Scientist: The target is Transmembrane protein 256 homolog, from Magnoliopsida; the sequence may be one domain of it.
Target sequence: MDPRLWHKVAALSALGLGSYGAHGFKPKNPSYKEVWHTASLYHLVHTAALLAAPITSRPNIFGGLLTTGIVTFSGTCYAVAYLEDRTYSRLAPIGGFAFIGAWASLLF
The binder is an antibody Fv. I call its VH chain HC and its VL chain LC, and residue numbers simply count along each chain.
Starting binder: VH: EVQLQESGPSLVKPSQTLSLTCSVTGDSVEFFPYSWIRKFPGNKLEYMGYILLFDYTDYHPSLKSRISITRDTSKNQYYLQLNSVTTEDTATYYCARTPGGYWGQGTSVTVSS VL: DIVLTQSPATLSVTPGDSVSLSCRASQSVSDNLHWYQQKSHESPRLLIKYATTLLSGIPSRFSGSGSGTDFTLSINSVETEDFGMYFCQQVYSEAWTFGGGTKLEIK

Predicted starting complex, target first:
């Protein structure tokens, strides 16, 4: 996969999933709309940050950790909301540590 | 349609390792949480543990020192290993997809010398 | 471990009666409580997840209520196919546990 293509896919998926959350996602328990919104928020914010990775001191570390965080944190929250099954939330700390690691890598 | 089927020995000797296989069809073992549950004589259920994405596992604390749940996505199977069994591990063992909507038929395991 | 106490242990009813089954947790589990049915010679079946959410394919005569420590499974107008064991399960803490069960039997 062309690395430039997957950045575009990440951005388009964030917009598509955000639009779905606002207009098409109708969970049995309405509180899962808030979980979806959180997933979409973190997805969009860190996708935007990912576009800046080439100008950072460690682009591969920063971009890789952001990507891991998007997949594991936002993906986890989307799964929790869509399936209405909180078991997936056990994976959220993996994504959270990946995000923390990404931002911390900018210190070095 | 999701189907789960347990397989393995029906008799295991004390101090040995119980090894069971769950074969899954109609779903991937990679994406959904898959669990092992056992039913003791007297109709008591015990939740043993599960495996989730990235091989994340969570085990009942009383079993944590001797249980292992693994999977093989190429065969679409997941496995239970329970070490150092005693007669108190005699039970019917079920595999299930968490959140508990799909269960296997169960396999009876007796631990006896 | 969170202990779940189900009562009564056995409930004898005539088809058509409405019943309530109790599950009490030793500490708050919020709404992290599932209800299962196990009929004779069958695997358990999930009826209700997260205290109140009825699974697809489960008859509407089943309902769940409660939060915190006290939970109730209600069956409105029991049918002959409803007899069997009912279990609650908490999924709040890592030591997920089941209650001891309530046997629903014909009077």
């Amino acid at each position: 996969m062309d690395p430039r293509l997957w950045h575009k896919v990440a951005a388009l998926s964030a917009l598509g999933l955000g639009s779905y959350g606002a207009h098409g996602f109708k969970p049995k328990n309405p509180s899962y709309k808030e979980v979806w919104h959180t997933a979409s928020l973190y997805h969009l914010v860190h996708t935007a940050a990912l576009l800046a990775a080439p100008i950072t001191s460690r682009p591969n570390i920063f971009g890789g950790l952001l990507t891991t965080g998007i997949v594991t944190f936002s993906g986890t929250c989307y799964a929790v909301a869509y399936l209405e099954d909180r078991t997936y939330s056990r994976l959220a700390p993996i994504g959270g540590f990946a995000f923390i690691g990404a931002w911390a890598s900018l210190l070095f | 349609e999701v189907q789960l089927q347990e397989s393995g020995p029906s008799l295991v000797k004390p101090s040995q390792t119980l090894s069971l296989t769950c074969s899954v069809t109609g779903d991937s073992v990679e994406f959904f949480p898959y669990s092992w549950i056992r039913k003791f004589p007297g109709n008591k259920l015990e939740y043993m543990g599960y495996i989730l994405l990235f091989d994340y596992t969570d085990y009942h604390p009383s079993l944590k020192s001797r249980i292992s749940i693994t999977r093989d996505t190429s065969k679409n199977q997941y496995y239970l290993q329970l070490n150092s069994v005693t007669t108190e591990d005699t039970a019917t063992y079920y595999c299930a997809r968490t959140p508990g909507g799909y269960w296997g038929q169960g396999t009876s395991v007796t631990v006896s010398s | 471990d969170i202990v779940l106490t189900q009562s009564p242990a056995t409930l004898s009813v005539t088809p058509g009666d409405s019943v309530s089954l109790s599950c009490r947790a030793s500490q708050s589990v919020s709404d992290n409580l599932h209800w299962y049915q196990q009929k004779s010679h069958e695997s358990p079946r999930l009826l209700i997840k997260y205290a109140t959410t009825l699974l697809s394919g489960i008859p509407s005569r089943f309902s769940g209520s409660g939060s915190g420590t006290d939970f109730t499974l209600s069956i409105n107008s029991v049918e002959t196919e409803d007899f069997g064991m009912y279990f609650c399960q908490q999924v709040y803490s890592e030591a997920w546990t089941f209650g001891g069960g309530t046997k629903l039997e014909i009077k």
Structures and binding outcomes here are all computed, not measured: each call rests on how a structure prediction model scores the modelled interface. The first substitution is HC L52P, in CDR-H2. In the baseline, L52 packs against the target's T87, Y88 and L91. Would L52P strengthen how the binder grips the target?

Colleague: No, the prediction is a much weaker grip, so the baseline stays as it is. The model no longer settles on a trustworthy placement for this variant, so there are no new contacts to read. My inference is that proline, smaller and more rigid than leucine, can't replace the greasy contact L52 makes.

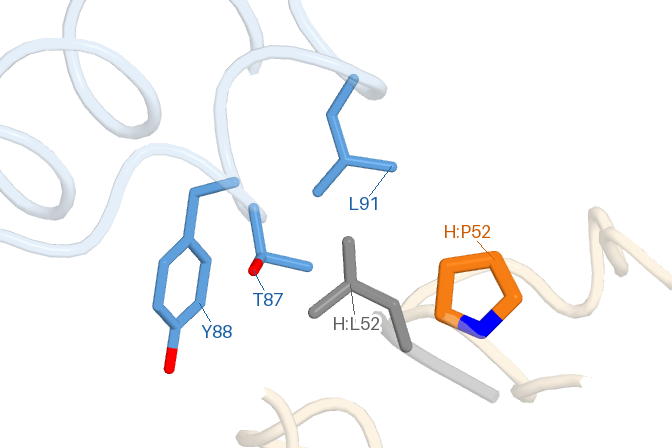
HC L52P laid onto the earlier design's pose, with the old side chain in gray, the new one in orange and target residues T87, Y88 and L91 in blue. Throughout, dashed lines are the polar contacts of just the one model drawn; the discussion ignores those that don't recur across predictions.

Scientist: Next is HC Y50L, also in CDR-H2. Y50 lays its ring against the target's T87. Any binding benefit from Y50L?

Colleague: Yes, a predicted benefit, and a plain one. Y50L joins the baseline. The contacts explain it only partly, because L50 itself makes just slight contact with T87 and R90. Around it, HC D58 and LC W96 now pack on the target's R90, while HC L53 and F54 lose their packing on L91. Perhaps the smaller, non-aromatic side chain leaves its neighbours room to reach R90.

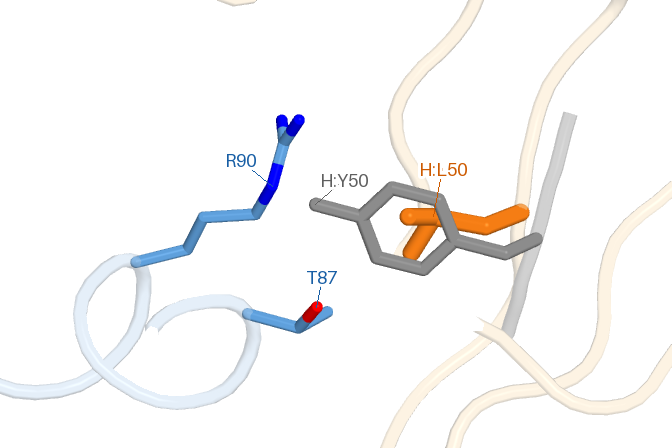
HC Y50L, shown with target residues T87 and R90.

Scientist: Now a pair on that new baseline: HC L53P + P99S. L53, in CDR-H2, has only a marginal contact with the target's L91. P99, in CDR-H3, packs on D85. Give me a call on the pair: keep, cut or indifferent?

Colleague: Keep; binding is predicted to improve clearly, and both substitutions go into the baseline. P53 now packs on the target's Y88 and L91, S99 still packs on D85, and HC L52 gains packing on T87. The extra nonpolar contact from P53 is a plausible contributor. But the two changes arrive together, so this variant can't say which one matters, or whether both do.

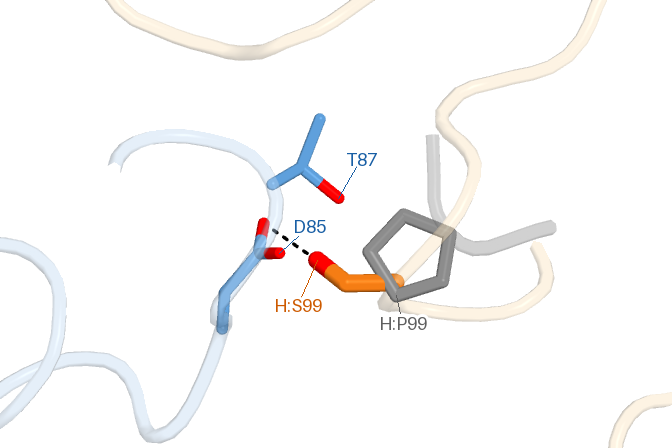
HC P99S, shown with target residues D85 and T87.

Scientist: Over to the light chain, with LC N32D in CDR-L1. N32 hydrogen-bonds to the target's R86. Does this variant lose or gain affinity relative to the baseline?

Colleague: Neither, as far as the prediction can tell, so N32 stays. D32 forms a salt bridge with R86 in place of the hydrogen bond. An acid facing an arginine is sound chemistry, but LC D31 already makes a salt bridge with that same R86. A second negative charge may simply add little.

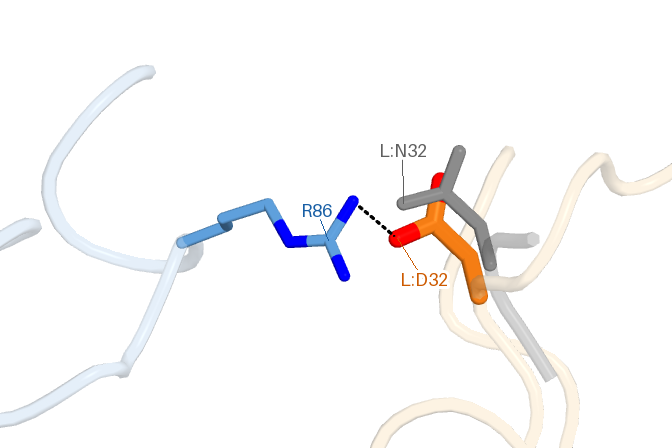
LC N32D, shown with target residue R86.

Scientist: LC L54Y, in CDR-L2. L54 reaches the target's K28 through a hydrogen bond from its own backbone. What is the expected binding outcome relative to the baseline?

Colleague: Likely comparable, so L54 is kept. Y54 holds the same backbone hydrogen bond to K28 and adds packing of its ring on that lysine. The likely reason for the flat result is that the contact already in place belongs to the backbone, which the substitution leaves alone. The added packing doesn't register as a predicted gain.

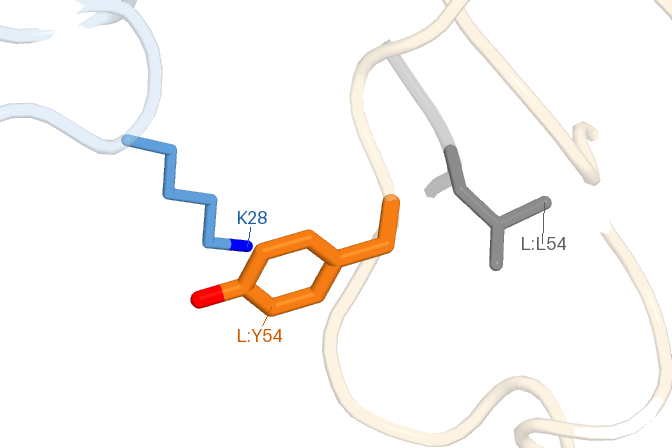
LC L54Y, shown with target residue K28.

Scientist: Staying in CDR-L2, LC S56R. S56 sits at the edge, with only a glancing contact to the target's K28. Does S56R improve the affinity of this binder for the target?

Colleague: No, predicted affinity holds steady, and S56 remains in the baseline. R56 has the same glancing contact with K28 that the serine had. Arginine and lysine are both positively charged, so there is no attraction to win here, and with so little contact there is probably not much to lose either.

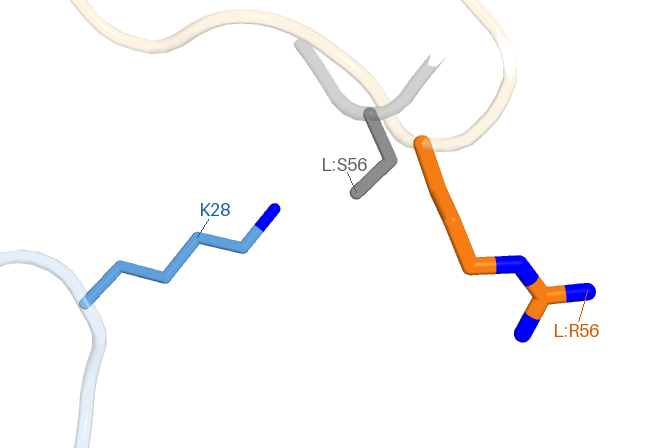
LC S56R, shown with target residue K28.

Scientist: Back to HC position 53, now a proline packed on the target's Y88 and L91. Would P53F strengthen the grip?

Colleague: No, the grip is predicted to weaken, so P53 stays. Phenylalanine is nonpolar and larger, yet F53 makes only slight contact with L91 and loses Y88. HC L52 also gives up its packing on T87. The bulkier ring probably doesn't fit in the space that proline fills, and its neighbour seems to pay for it too.

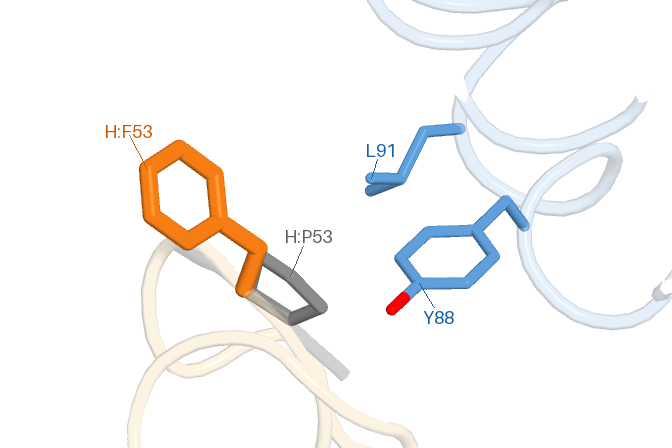
HC P53F, shown with target residues Y88 and L91.

Scientist: HC P33G, in CDR-H1. P33 packs on the target's T87 and Y88, and glycine has no side chain to do that. Any binding benefit from P33G?

Colleague: Yes, a clear predicted benefit, and G33 enters the baseline. G33 makes a backbone hydrogen bond to Y88. HC T98 now packs on T87, and LC T53 packs on K28. There are losses as well: HC F31 drops its own backbone hydrogen bond to Y88, HC Y56 its packing on I94, and LC W96 its packing on R90. A tentative reading is that removing the side chain lets the backbone come close to Y88, but the contact changes are too mixed to settle it.

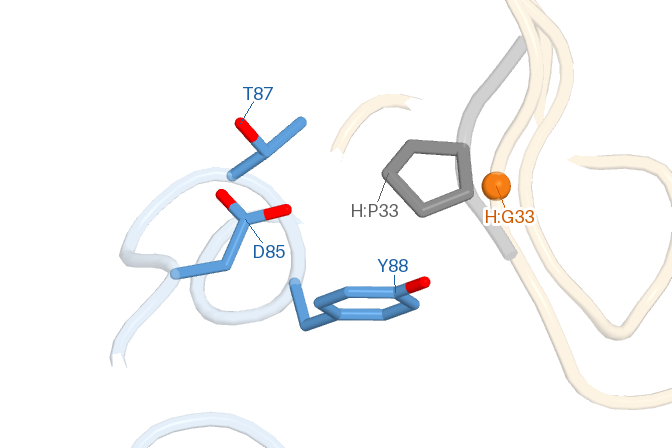
HC P33G, shown with target residues D85, T87 and Y88.

Scientist: LC Y92I, in CDR-L3. Y92 has no steady contact with the target in the baseline. Keep, cut or indifferent?

Colleague: Indifferent; predicted binding is flat, and Y92 stays. I92 has no steady contact with the target either. Trading an aromatic, partly polar side chain for a smaller greasy one changes little when neither touches the other protein.

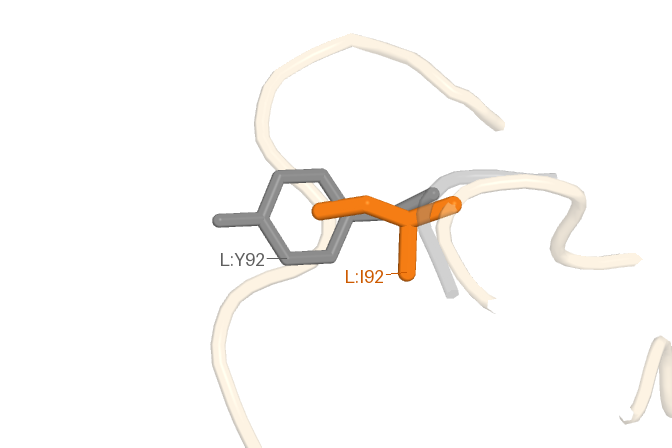
LC Y92I, with no target residue close enough to be drawn.

Scientist: HC T98N, in CDR-H3. T98 hydrogen-bonds to the target's D85 and packs on T87. Does the variant lose or gain affinity relative to the baseline?

Colleague: It is predicted to lose affinity, so T98 is kept. N98 only grazes D85, T87 and Y88, and the hydrogen bond to D85 is gone. Two light-chain contacts disappear as well: T53 on K28 and E94 on R90. Asparagine is polar enough to hydrogen-bond, so polarity alone doesn't seem to be sufficient; threonine's smaller size may suit the spot better.

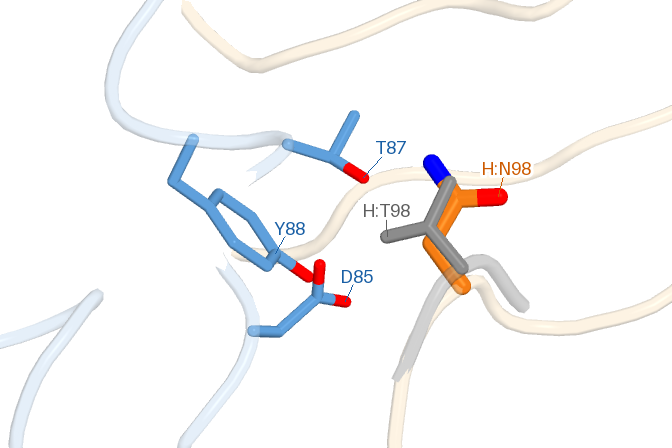
HC T98N, shown with target residues D85, T87 and Y88.

Scientist: HC position 53 again, with P53D this time. The proline still packs on the target's Y88 and L91. What is the expected outcome relative to the baseline?

Colleague: Likely impaired, and by a wide margin, so P53 holds its place. The model finds no placement for this variant that can be trusted, which leaves no contacts to compare. The probable cause is charge: aspartate is a poor replacement for a nonpolar residue resting against L91.

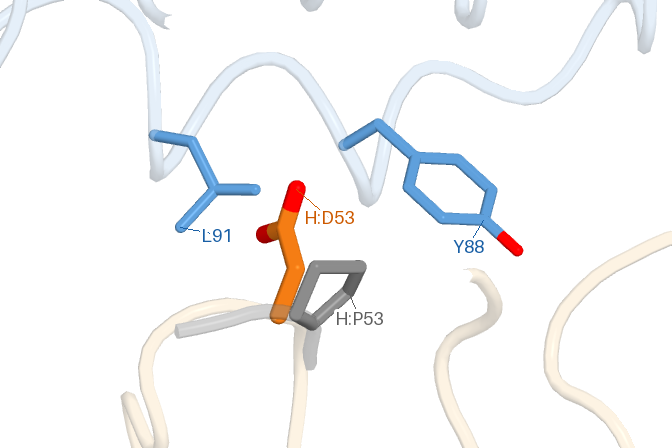
HC P53D laid onto the earlier design's pose, shown with target residues Y88 and L91.

Scientist: LC K49R, in the framework just before CDR-L2. The K49 side chain hydrogen-bonds to the target's backbone at L83 and E84. Does K49R improve affinity?

Colleague: No, predicted affinity is steady, and K49 stays. R49 keeps the hydrogen bond to the backbone of L83 and exchanges the one at E84 for a salt bridge with that residue. Both side chains are long and positively charged, so one probably stands in for the other with no net change.

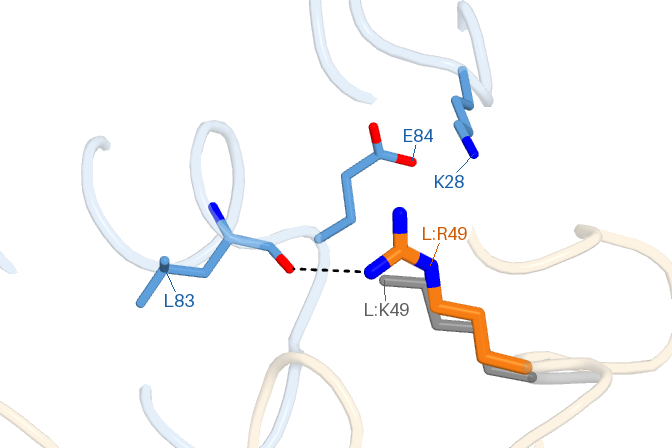
LC K49R, shown with target residues K28, L83 and E84.

Scientist: HC T98K, back in CDR-H3. T98 has its hydrogen bond to the target's D85 and its packing on T87. Lysine would put a positive charge near that aspartate. Would it strengthen the grip?

Colleague: No, the grip is predicted to weaken severely, so T98 stays. K98 still packs on T87, but it loses the hydrogen bond to D85 and shows no salt bridge in its place. HC L52 loses its packing on T87, HC S99 its packing on D85, and LC E94 its packing on R90. Opposite charge on paper isn't enough; the long side chain probably disturbs a spot that suits a small one.

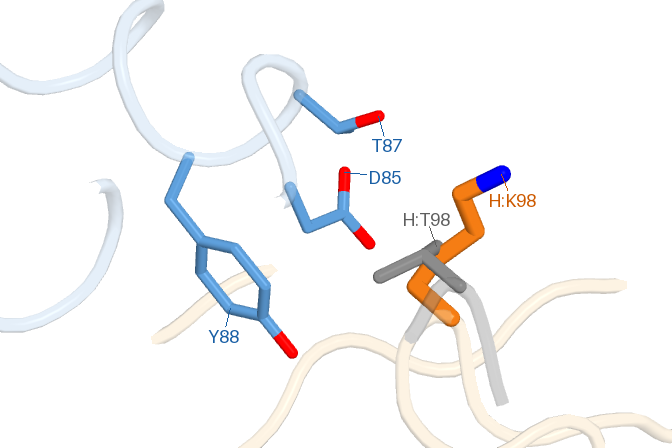
HC T98K, shown with target residues D85, T87 and Y88.

Scientist: HC L52E, at the position where proline was tried first. In the current baseline L52 packs on the target's T87, Y88, R90 and L91. Any binding benefit, given that R90 is positively charged?

Colleague: None; it is a heavy predicted liability, and L52 remains. Once more the model gives no dependable placement, so any pairing with R90 can't be judged. The likely problem is a charged side chain where a greasy one had been packing.

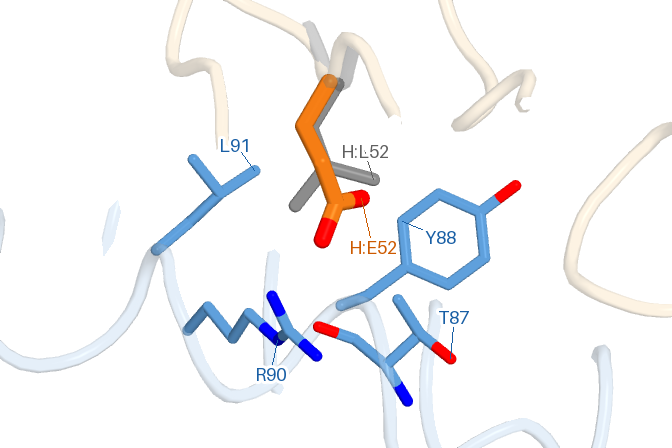
HC L52E laid onto the earlier design's pose, shown with target residues T87, Y88, R90 and L91.

Scientist: A pair across both chains: HC F54W + LC W96R. F54, in CDR-H2, packs on the target's T72 and L91. W96, in CDR-L3, packs on T87. Keep, cut or indifferent?

Colleague: Indifferent; binding is predicted to stay flat, so neither substitution is carried forward. W54 packs on T72 and L91 just as F54 did. R96 ends up near the target's R90, a like charge. HC L52 and LC E94 lose their packing on R90, and LC N32 loses its hydrogen bond to R86. Those losses would suggest a penalty that the prediction doesn't show, and with two changes at once I can't say whether one offsets the other.

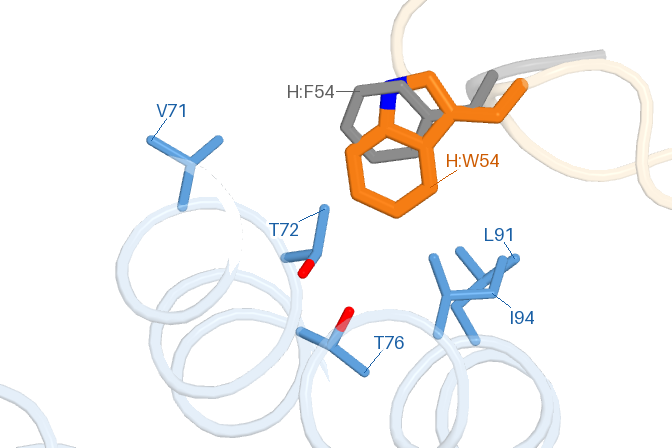
HC F54W, shown with target residues including T72 and L91.

Scientist: So which design is the overall best, and how does it compare with the start?

Colleague: It is the baseline carrying HC P33G + Y50L + L53P + P99S, with the light chain unchanged. It is predicted to bind far better than the start, though the model is only moderately confident in its interface.
Final binder: VH: EVQLQESGPSLVKPSQTLSLTCSVTGDSVEFFGYSWIRKFPGNKLEYMGLILPFDYTDYHPSLKSRISITRDTSKNQYYLQLNSVTTEDTATYYCARTSGGYWGQGTSVTVSS VL: DIVLTQSPATLSVTPGDSVSLSCRASQSVSDNLHWYQQKSHESPRLLIKYATTLLSGIPSRFSGSGSGTDFTLSINSVETEDFGMYFCQQVYSEAWTFGGGTKLEIK

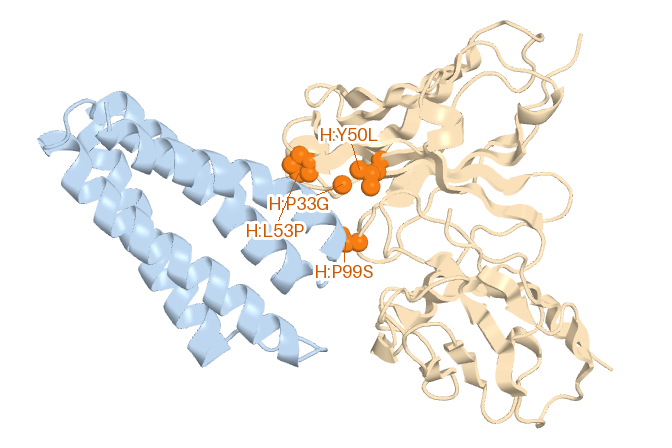
The whole final complex, with the target in pale blue, the binder in pale orange and the side chains that differ from the start as orange spheres.

Scientist: What does this target want from a binder?

Colleague: The predictions favor a greasy heavy-chain patch over the target's T87, Y88 and L91. HC 52 should stay leucine, since both proline and glutamate cost a great deal there. HC 53 suits a compact nonpolar proline: phenylalanine is worse and aspartate far worse, although proline's own gain over leucine came alongside P99S. At HC 54 an aromatic ring packs on T72 and L91; tryptophan keeps those contacts, but it was only tried with a second change.

Small side chains are favored elsewhere in the heavy chain. Glycine does better than proline at HC 33, and leucine better than tyrosine at HC 50. HC 98 wants threonine, with its hydrogen bond to D85; asparagine and lysine both lose that bond and rank lower.

Around the greasy patch, charge and polarity matter. HC D58 pairs with the target's R90 and LC D31 with R86. Neither was varied, so keeping them is sensible rather than proven. LC 49 accepts either lysine or arginine, and LC 32 either asparagine or aspartate. LC 54, 56 and 92 look tolerant of the one change tried at each, so they offer little leverage. What to avoid is charge within the greasy patch, bulk at HC 53, and a longer side chain at HC 98, even one whose charge seems to match.